Antibody Fv designs against an ArsR/SmtB family transcription factor

The starting design is an antibody Fv that sits across a largely helical face of an ArsR/SmtB family transcription factor from Microbacterium, using both its heavy chain (HC) and light chain (LC). All structures and binding changes here are computational predictions, not observations.

Target: MPGFVPTPLGENVEAAIDILGNRIRVAILGYLQAHGPALRGEIATALGLVPGTVSSQLGVLLDAGVITTDPPAEQIRPGSRVRYVAVPERIDHLYLTLGQALGVTVDR

Starting design: VH: QVQLVESGGGLVQPGGSLRLSCAASGLTFEFLYSNWVRQAPGKGLEWVSVISLIGKTNYADSVKGRFTISRHNSKNTLYLEMNSLRPEDTAVYYCARNYNEDNDNDSVWGQGTTVTVSS VL: DIQLTQSPSSLSASVGDRVTITCQASQDIDTYLNWYQQKPGKAPKLLIYDATYLQTGVPSRFSASGSGTDFTFTISSLQPEDIATYYCQHEDYYPGYRWTFGGGTKVEIK

Backbone model:
């Protein structure tokens, strides 16, 4: 028989844990929400991170759709100054998914 | 600190199939993305496939439709399912997995497993 | 698609020599360029990430610079253990994490 395999918590809950369960990703999302769109270098400086670390974490956030770029990815050209932009509705969705899984009542 | 070990390579005829595995051992970090990279005898490195933290995948054009990257639910073991193998798929196959540690961006590689496709 | 052109494809140098390898990207890739070392019969090893940052444990004789399309990798004083093939590598950070490798530069002791 295979070794220990944890029971999944459901696709939406697992995604919320994967994305929000990291200090750097939460810090990046918090920064972008507080300060608006930002360049990679601005995020790195503000958070005390090397640019390569920020780049890899931004990739995770983009892949999850919780941030996007300005200009949009299809419009990026050589020399573009790419800014990263939080997507509040998708961030809210992950947050509320965790709240529901924890049994926390969210009044609107 | 983390070590990757590939397995499942071997000799197979054209049109055949193999499944490669890459197991992580030691101190394990959150792998942000994981790749298969191959190297034909005497040639350079060729990217094959990636799986992201949240399970999205991408493939080199040369293998798309024939190869499938996947991972165990624990995310500790990476797989490459190879179907419709061709002689040009002959290579050493490496897994490479990326993580952050102490504000460092790091990539760890296995030692490779050899796939030979010939009559 | 991004293409990386490394120069030279091979070189021979004496122990103690300064060795320089270049990598040109087909379009602006900012600082999203890494350098790998592959010794014969071994897996590639990451030496430098994000164009200029030395990986932990990599000797200080290794360095790199560049941004945009032109990147340079330098060994300030070649040692016998530096015999290897060196690759530049771009990680297309979005979307999909596609990787591109340069053609490699084989470094030998003459």
């Amino acid at each position: 028989m295979p070794g220990f395999v944890p029971t999944p918590l459901g696709e939406n809950v697992e995604a919320a844990i994967d994305i929000l369960g990291n200090r750097i990703r939460v810090a990046i999302l918090g920064y972008l929400q507080a300060h608006g769109p930002a360049l990679r270098g601005e995020i790195a400086t503000a958070l005390g991170l090397v640019p390569g670390t920020v780049s890899s974490q931004l990739g995770v956030l983009l892949d999850a759709g919780v941030i996007t770029t300005d200009p949009p990815a299809e419009q990026i050209r050589p020399g573009s100054r790419v800014r990263y932009v939080a997507v509040p509705e998708r961030i809210d969705h992950l947050y509320l998914t965790l709240g529901q899984a924890l049994g926390v009542t969210v009044d609107r | 600190q983390v070590q990757l070990v590939e397995s499942g390579g071997g000799l197979v005829q054209p049109g055949g199939s193999l499944r490669l595995s890459c197991a992580a051992s030691g101190l394990t970090f959150e792998f942000l993305y994981s790749n298969w990279v191959r190297q034909a005898p005497g040639k350079g490195l060729e990217w094959v496939s990636v799986i992201s933290l949240i399970g999205k995948t991408n493939y080199a054009d040369s293998v798309k439709g024939r190869f499938t990257i996947s991972r165990h639910n624990s995310k500790n073991t990476l797989y490459l399912e190879m179907n419709s193998l061709r002689p040009e798929d002959t290579a050493v196959y490496y897994c490479a997995r990326n993580y952050n540690e102490d504000n460092d961006n790091d990539s760890v590689w296995g030692q490779g497993t050899t796939v030979t496709v010939s009559s | 698609d991004i293409q990386l052109t490394q120069s030279p494809s091979s070189l021979s140098a004496s122990v103690g020599d300064r060795v320089t390898i270049t990598c040109q990207a087909s379009q602006d890739i900012d600082t999203y360029l890494n350098w790998y070392q592959q010794k014969p019969g071994k897996a590639p090893k990451l030496l430098i990430y994000d164009a200029t940052y030395l990986q932990t444990g990599v000797p200080s004789r290794f360095s790199a610079s560049g941004s945009g399309t032109d990147f340079t990798f330098t060994i300030s004083s070649l040692q016998p253990e530096d015999i290897a093939t060196y690759y530049c590598q771009h990680e297309d950070y979005y979307p999909g994490y596609r990787w591109t490798f340069g053609g490699g530069t084989k470094v030998e002791i003459k």

Numbering is sequential along each chain. The HC loops lie along the target from Gly48 to Ala64 and reach Arg25, while the LC meets target Arg40, Ser55 and the loop around Pro78.

The first design combines HC p.Ser52Arg, p.Leu53Asp and p.Lys56Tyr in CDR-H2. The original serine and lysine hydrogen-bond to target Asp63, and the leucine rests on target Val60. Interaction is predicted to be strongly disfavoured. No reliable pose emerges; crowding near Asp63 and a charge beside Val60 are plausible causes.

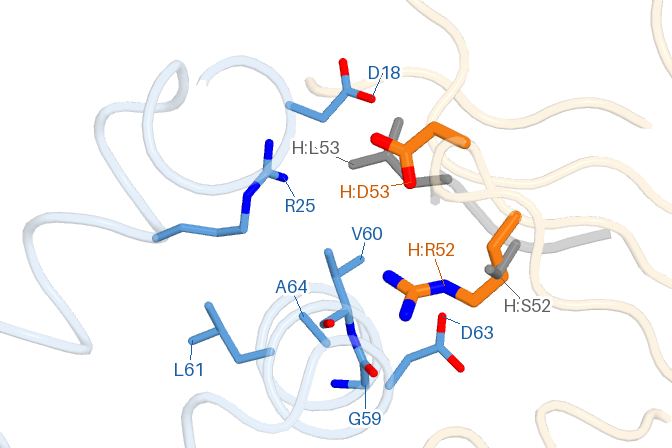
HC p.Ser52Arg and p.Leu53Asp, overlaid on the earlier pose near target Val60 and Asp63, with old side chains gray, new ones orange and target residues blue. Throughout, dashed lines are the polar contacts of just the one model drawn; the text follows the consensus of the predictions, so the two can differ.

Next come LC p.Thr31Val, p.Tyr93Arg and p.Tyr97His. LC Thr31 hydrogen-bonds to target Arg40, LC Tyr93 covers target Ser55 and Gly59, and LC Tyr97 has no stable contact. This design is expected to bind far more weakly than the current lead. The histidine bonds to target Asp63, but the valine loses Arg40, the new arginine only grazes Ser55, and some HC packing disappears. The added bond apparently cannot repay these losses.

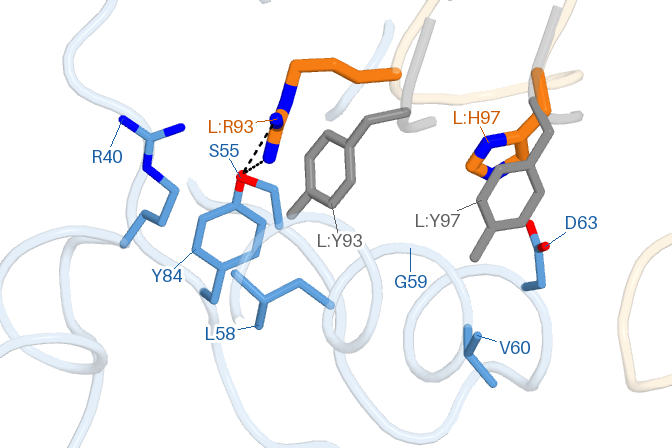
LC p.Tyr93Arg and p.Tyr97His near target Ser55, Gly59 and Asp63.

LC p.Asp50Val and p.Tyr93Thr replace the aspartate salt-bridged to target Arg40 and the ring over target Ser55 and Gly59. The modelled complex forms far less readily. Its geometry is uncertain, but lost charge pairing and a smaller packing surface could both contribute.

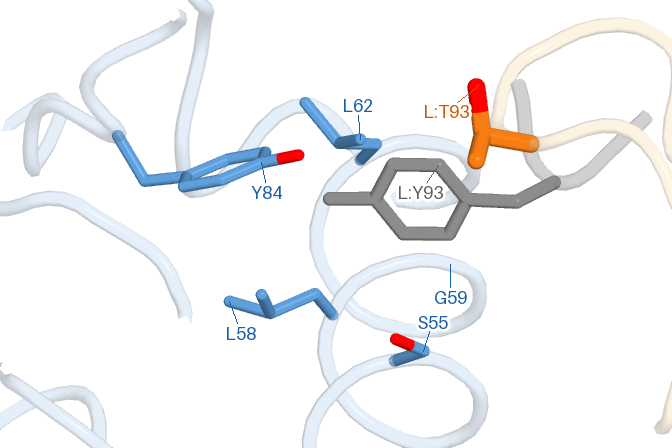
LC p.Tyr93Thr, overlaid on the earlier pose near target Ser55 and Gly59.

HC p.Asn103Phe accompanies LC p.Tyr53Lys. The CDR-H3 asparagine hydrogen-bonds to the backbone of target Gly48 and Val50, and the tyrosine leans on target Pro51. The result is a large predicted affinity loss, with no dependable pose. Phenylalanine cannot make the amide's hydrogen bonds, which may be part of the reason.

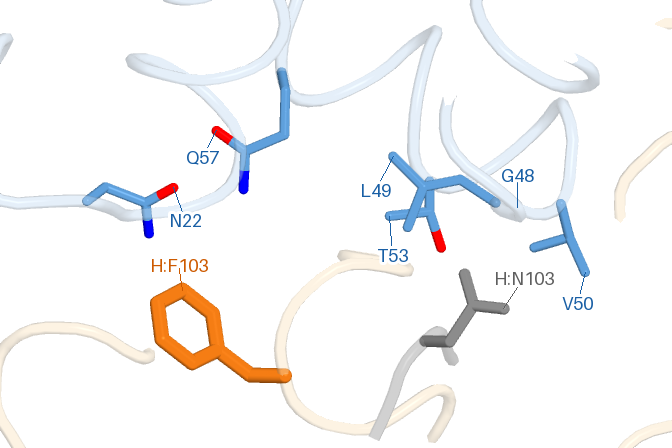
HC p.Asn103Phe, overlaid on the earlier pose near target Gly48, Leu49 and Val50.

HC p.Asp102Gly and p.Asn105Gln also alter CDR-H3, where the aspartate has no lasting contact and the asparagine touches target Gly52. Association seems to improve in the model, and this design becomes the current lead. The glycine brushes target Ile24 and Thr53, while the glutamine keeps Gly52, packs against Thr53 and bonds to its backbone. LC contacts with target Gly79 and Pro51 lapse. Glutamine's longer reach or glycine's flexibility may help, but their effects cannot be separated.

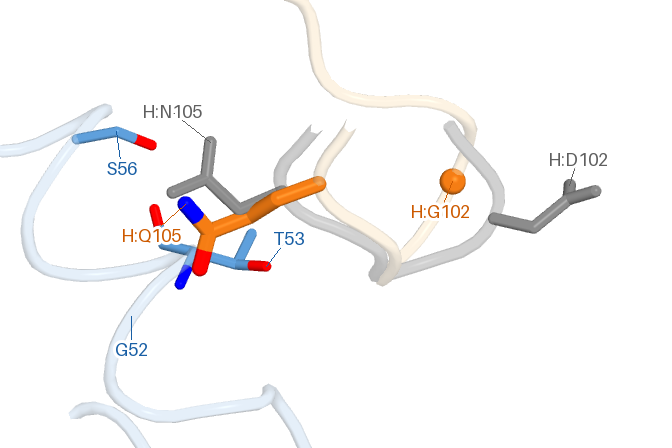
HC p.Asn105Gln and p.Asp102Gly near target Gly52, Thr53 and Ser56.

HC p.Leu32Phe and LC p.Tyr93Ile change the leucine against target Ser56 and Val60 and the tyrosine now against target Ser55 and Ser56. Predicted affinity is greatly reduced. The phenylalanine keeps the leucine's partners, but the isoleucine makes no stable contact. Losing the tyrosine's broad ring is a plausible cost, despite new LC contacts with target Pro51 and Asp63.

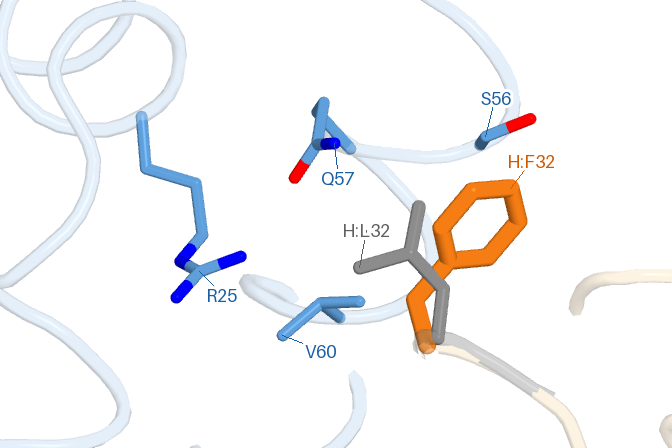
HC p.Leu32Phe near target Ser56 and Val60.

HC p.Leu32Lys and p.Ser52Gln replace that same leucine and the serine bonded to target Asp63. Interaction is computed to be heavily disfavoured, and the Fv cannot be placed with confidence. Lysine may suit the nonpolar target Val60 poorly, and glutamine may be too long for the serine's site.

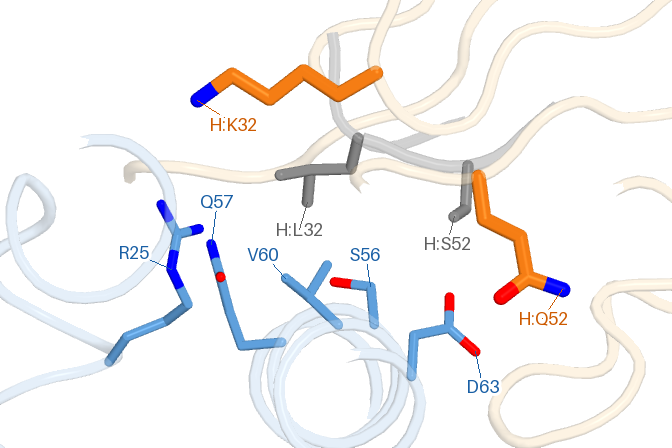
HC p.Leu32Lys and p.Ser52Gln, overlaid on the earlier pose near target Val60 and Asp63.

Another design pairs HC p.Tyr33Arg with LC p.Tyr97Arg. The HC tyrosine bonds to the backbone of target Val60, while the LC tyrosine has no regular partner. Predicted binding is much weaker than the current lead's. Without a trustworthy pose, the cost of burying added positive charge is only a possible explanation.

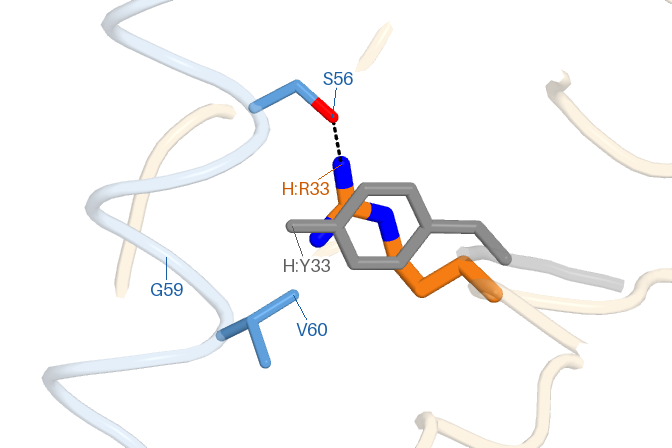
HC p.Tyr33Arg near target Ser56, Gly59 and Val60.

HC p.Leu32Gln joins LC p.Tyr53Asp and p.Tyr94Asp. The old residues touch, respectively, target Ser56 and Val60, target Val50, and a target patch of Leu62, Thr69, Ala73 and Ile76. This design is expected to associate far less readily. Its placement is unresolved, but polar and charged groups probably make poor partners for these mostly nonpolar surfaces.

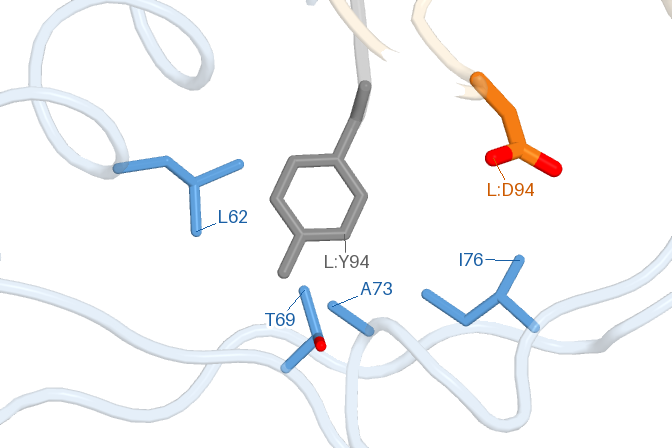
LC p.Tyr94Asp, overlaid on the earlier pose near target Leu62, Thr69, Ala73 and Ile76.

HC p.Gly102Leu and LC p.Tyr53Trp enlarge the glycine skimming target Ile24 and Thr53 and the tyrosine on target Val50. A steep loss of predicted affinity follows. No convincing pose is found, and either site may lack room for the extra bulk.

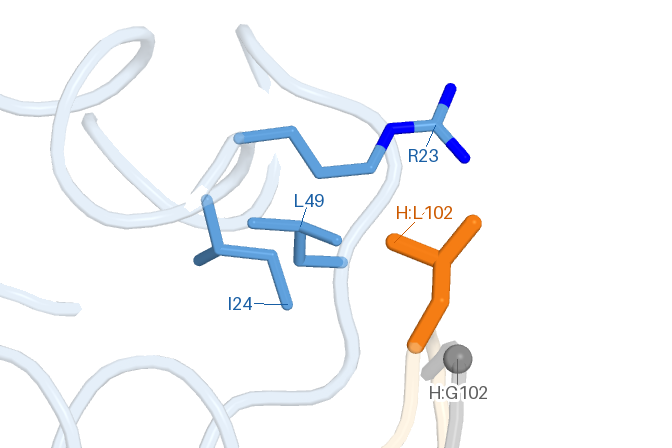
HC p.Gly102Leu near target Arg23, Ile24 and Leu49.

HC p.Asp106Tyr comes with LC p.Tyr32Asp and p.Arg98Tyr. Of the old residues, only LC Tyr32 consistently meets the target, lying against Arg40 and Ser55 and bonding to the latter. Modelled association seems to improve, making this the current lead. The new aspartate salt-bridges to Arg40, which loses its bond to LC Thr31, and LC Pro95 reaches target Ala73. Neither new tyrosine makes a stable contact, so the gain could reflect the salt bridge or indirect effects on the loops.

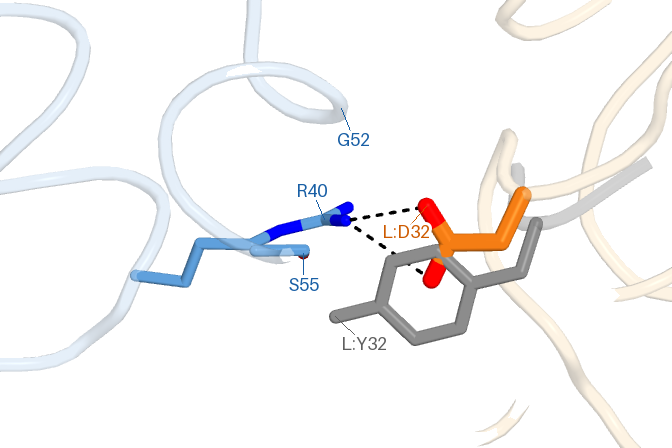
LC p.Tyr32Asp near target Arg40 and Ser55.

HC p.Tyr33Ser is combined with LC p.Asp30Ala and p.Asp32Tyr. The HC tyrosine covers target Ser56 and Gly59 and bonds to the backbone of Ser56 and Val60; both aspartates pair with target Arg40. Computed affinity is sharply reduced. The serine and alanine lose contact, and the restored LC tyrosine only grazes target Arg40 and Ser55. Lost helix packing and lost charge pairing probably both matter.

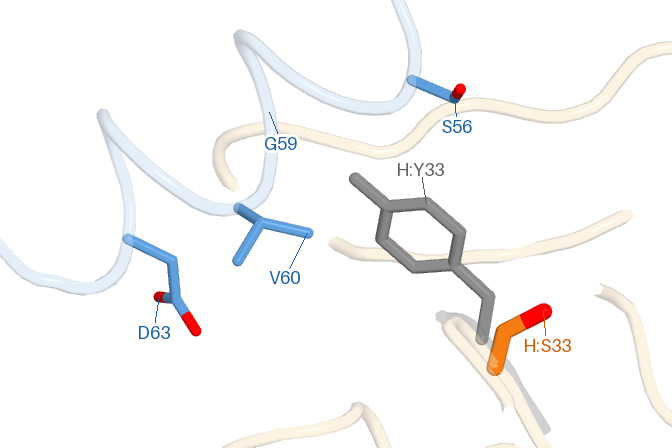
HC p.Tyr33Ser near target Ser56, Gly59 and Val60.

HC p.Glu30Tyr and p.Asn103Tyr replace the glutamate bonded to target Asn22 and Arg25 and the asparagine against target Leu49 and Val50. The model strongly disfavours the interaction and offers no reliable pose. Tyrosine cannot reproduce the glutamate's salt bridge and may be too bulky for the asparagine's site.

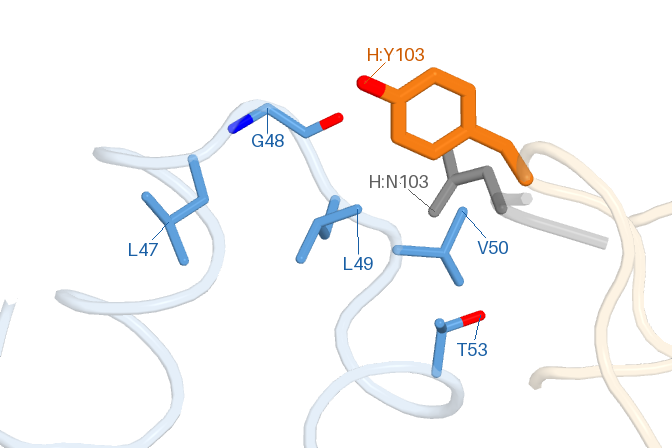
HC p.Asn103Tyr, overlaid on the earlier pose near target Leu49, Val50 and Thr53.

HC p.Thr57Ile, p.Gly102Asp and p.Tyr106Met affect positions with little contact, only the glycine brushing target Ile24 and Thr53. This design is predicted to bind more weakly than the current lead. The aspartate brushes the same residues, HC Leu53 leaves target Val60, and LC Thr31 regains target Arg40. These contacts do not clearly explain the result.

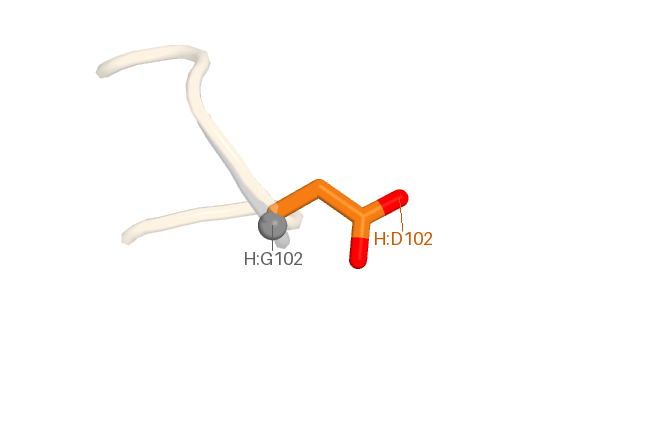
HC p.Gly102Asp, with no target residue close enough to be drawn.

LC p.Asp32Tyr and p.Asp92Asn replace an aspartate paired with target Arg40 and another with no lasting contact. Predicted affinity rises, and this design becomes the current lead. The tyrosine again lies against target Arg40 and Ser55 and bonds to Ser55, while LC Thr31 and Asp50 re-engage Arg40. The asparagine has no stable contact. Since LC Tyr32 is removed in one improved design and restored in both a poorer and an improved one, its value seems to depend on its neighbours; here, less crowding of negative charge may help.

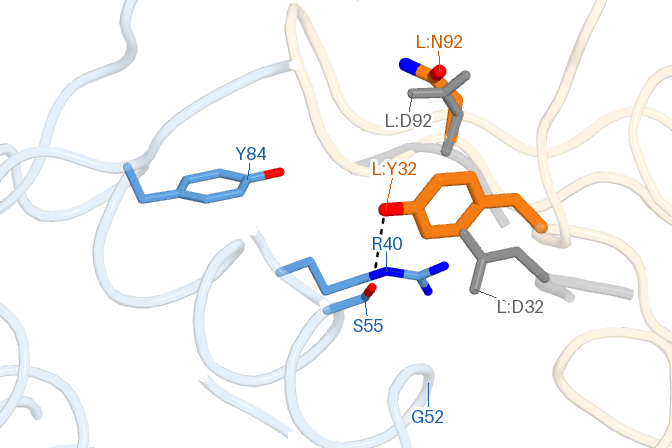
LC p.Asp32Tyr and p.Asp92Asn near target Arg40 and Ser55.

This last design is the best overall, with a confidently modelled interface and far better predicted binding than the start. It carries HC p.Asp102Gly, p.Asn105Gln and p.Asp106Tyr, plus LC p.Asp92Asn and p.Arg98Tyr.

Final design: VH: QVQLVESGGGLVQPGGSLRLSCAASGLTFEFLYSNWVRQAPGKGLEWVSVISLIGKTNYADSVKGRFTISRHNSKNTLYLEMNSLRPEDTAVYYCARNYNEGNDQYSVWGQGTTVTVSS VL: DIQLTQSPSSLSASVGDRVTITCQASQDIDTYLNWYQQKPGKAPKLLIYDATYLQTGVPSRFSASGSGTDFTFTISSLQPEDIATYYCQHENYYPGYYWTFGGGTKVEIK

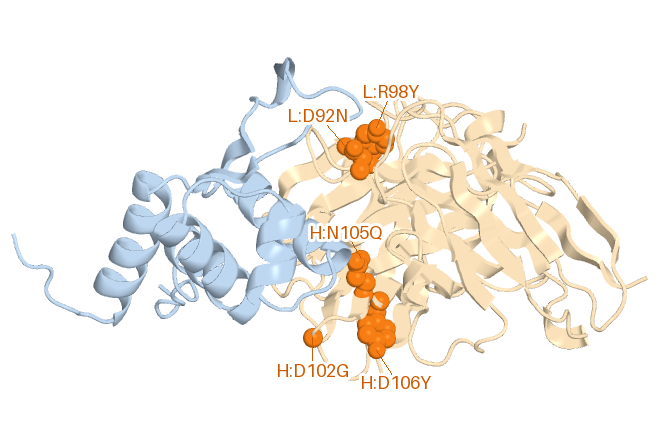
The whole final complex, with the target pale blue, the binder pale orange and side chains that differ from the start as orange spheres.

The predictions favour acidic partners for the target's arginines: HC Glu30 for Arg25, and LC Asp30 and Asp50, supported by Thr31, for Arg40. Along the target helix from Ser55 to Ala64, they favour nonpolar HC Leu32 and Ile54 and tyrosines at HC 33 and LC 32, 93 and 94. Compact hydrogen-bonding residues suit HC 52, facing target Asp63, and HC 103, facing the Val50 backbone. Glycine at HC 102 with glutamine at HC 105 is favoured, as is the combination of HC Tyr106, LC Asn92 and LC Tyr98, although these three lack stable target contacts.

Because mutations come in groups, these individual preferences remain inferences. The predictions argue against charges on the nonpolar patches, bulky residues at HC 102 or 103, replacing the tyrosines at HC 33 or LC 93 and 94, and stripping target Arg40 of its acidic partners.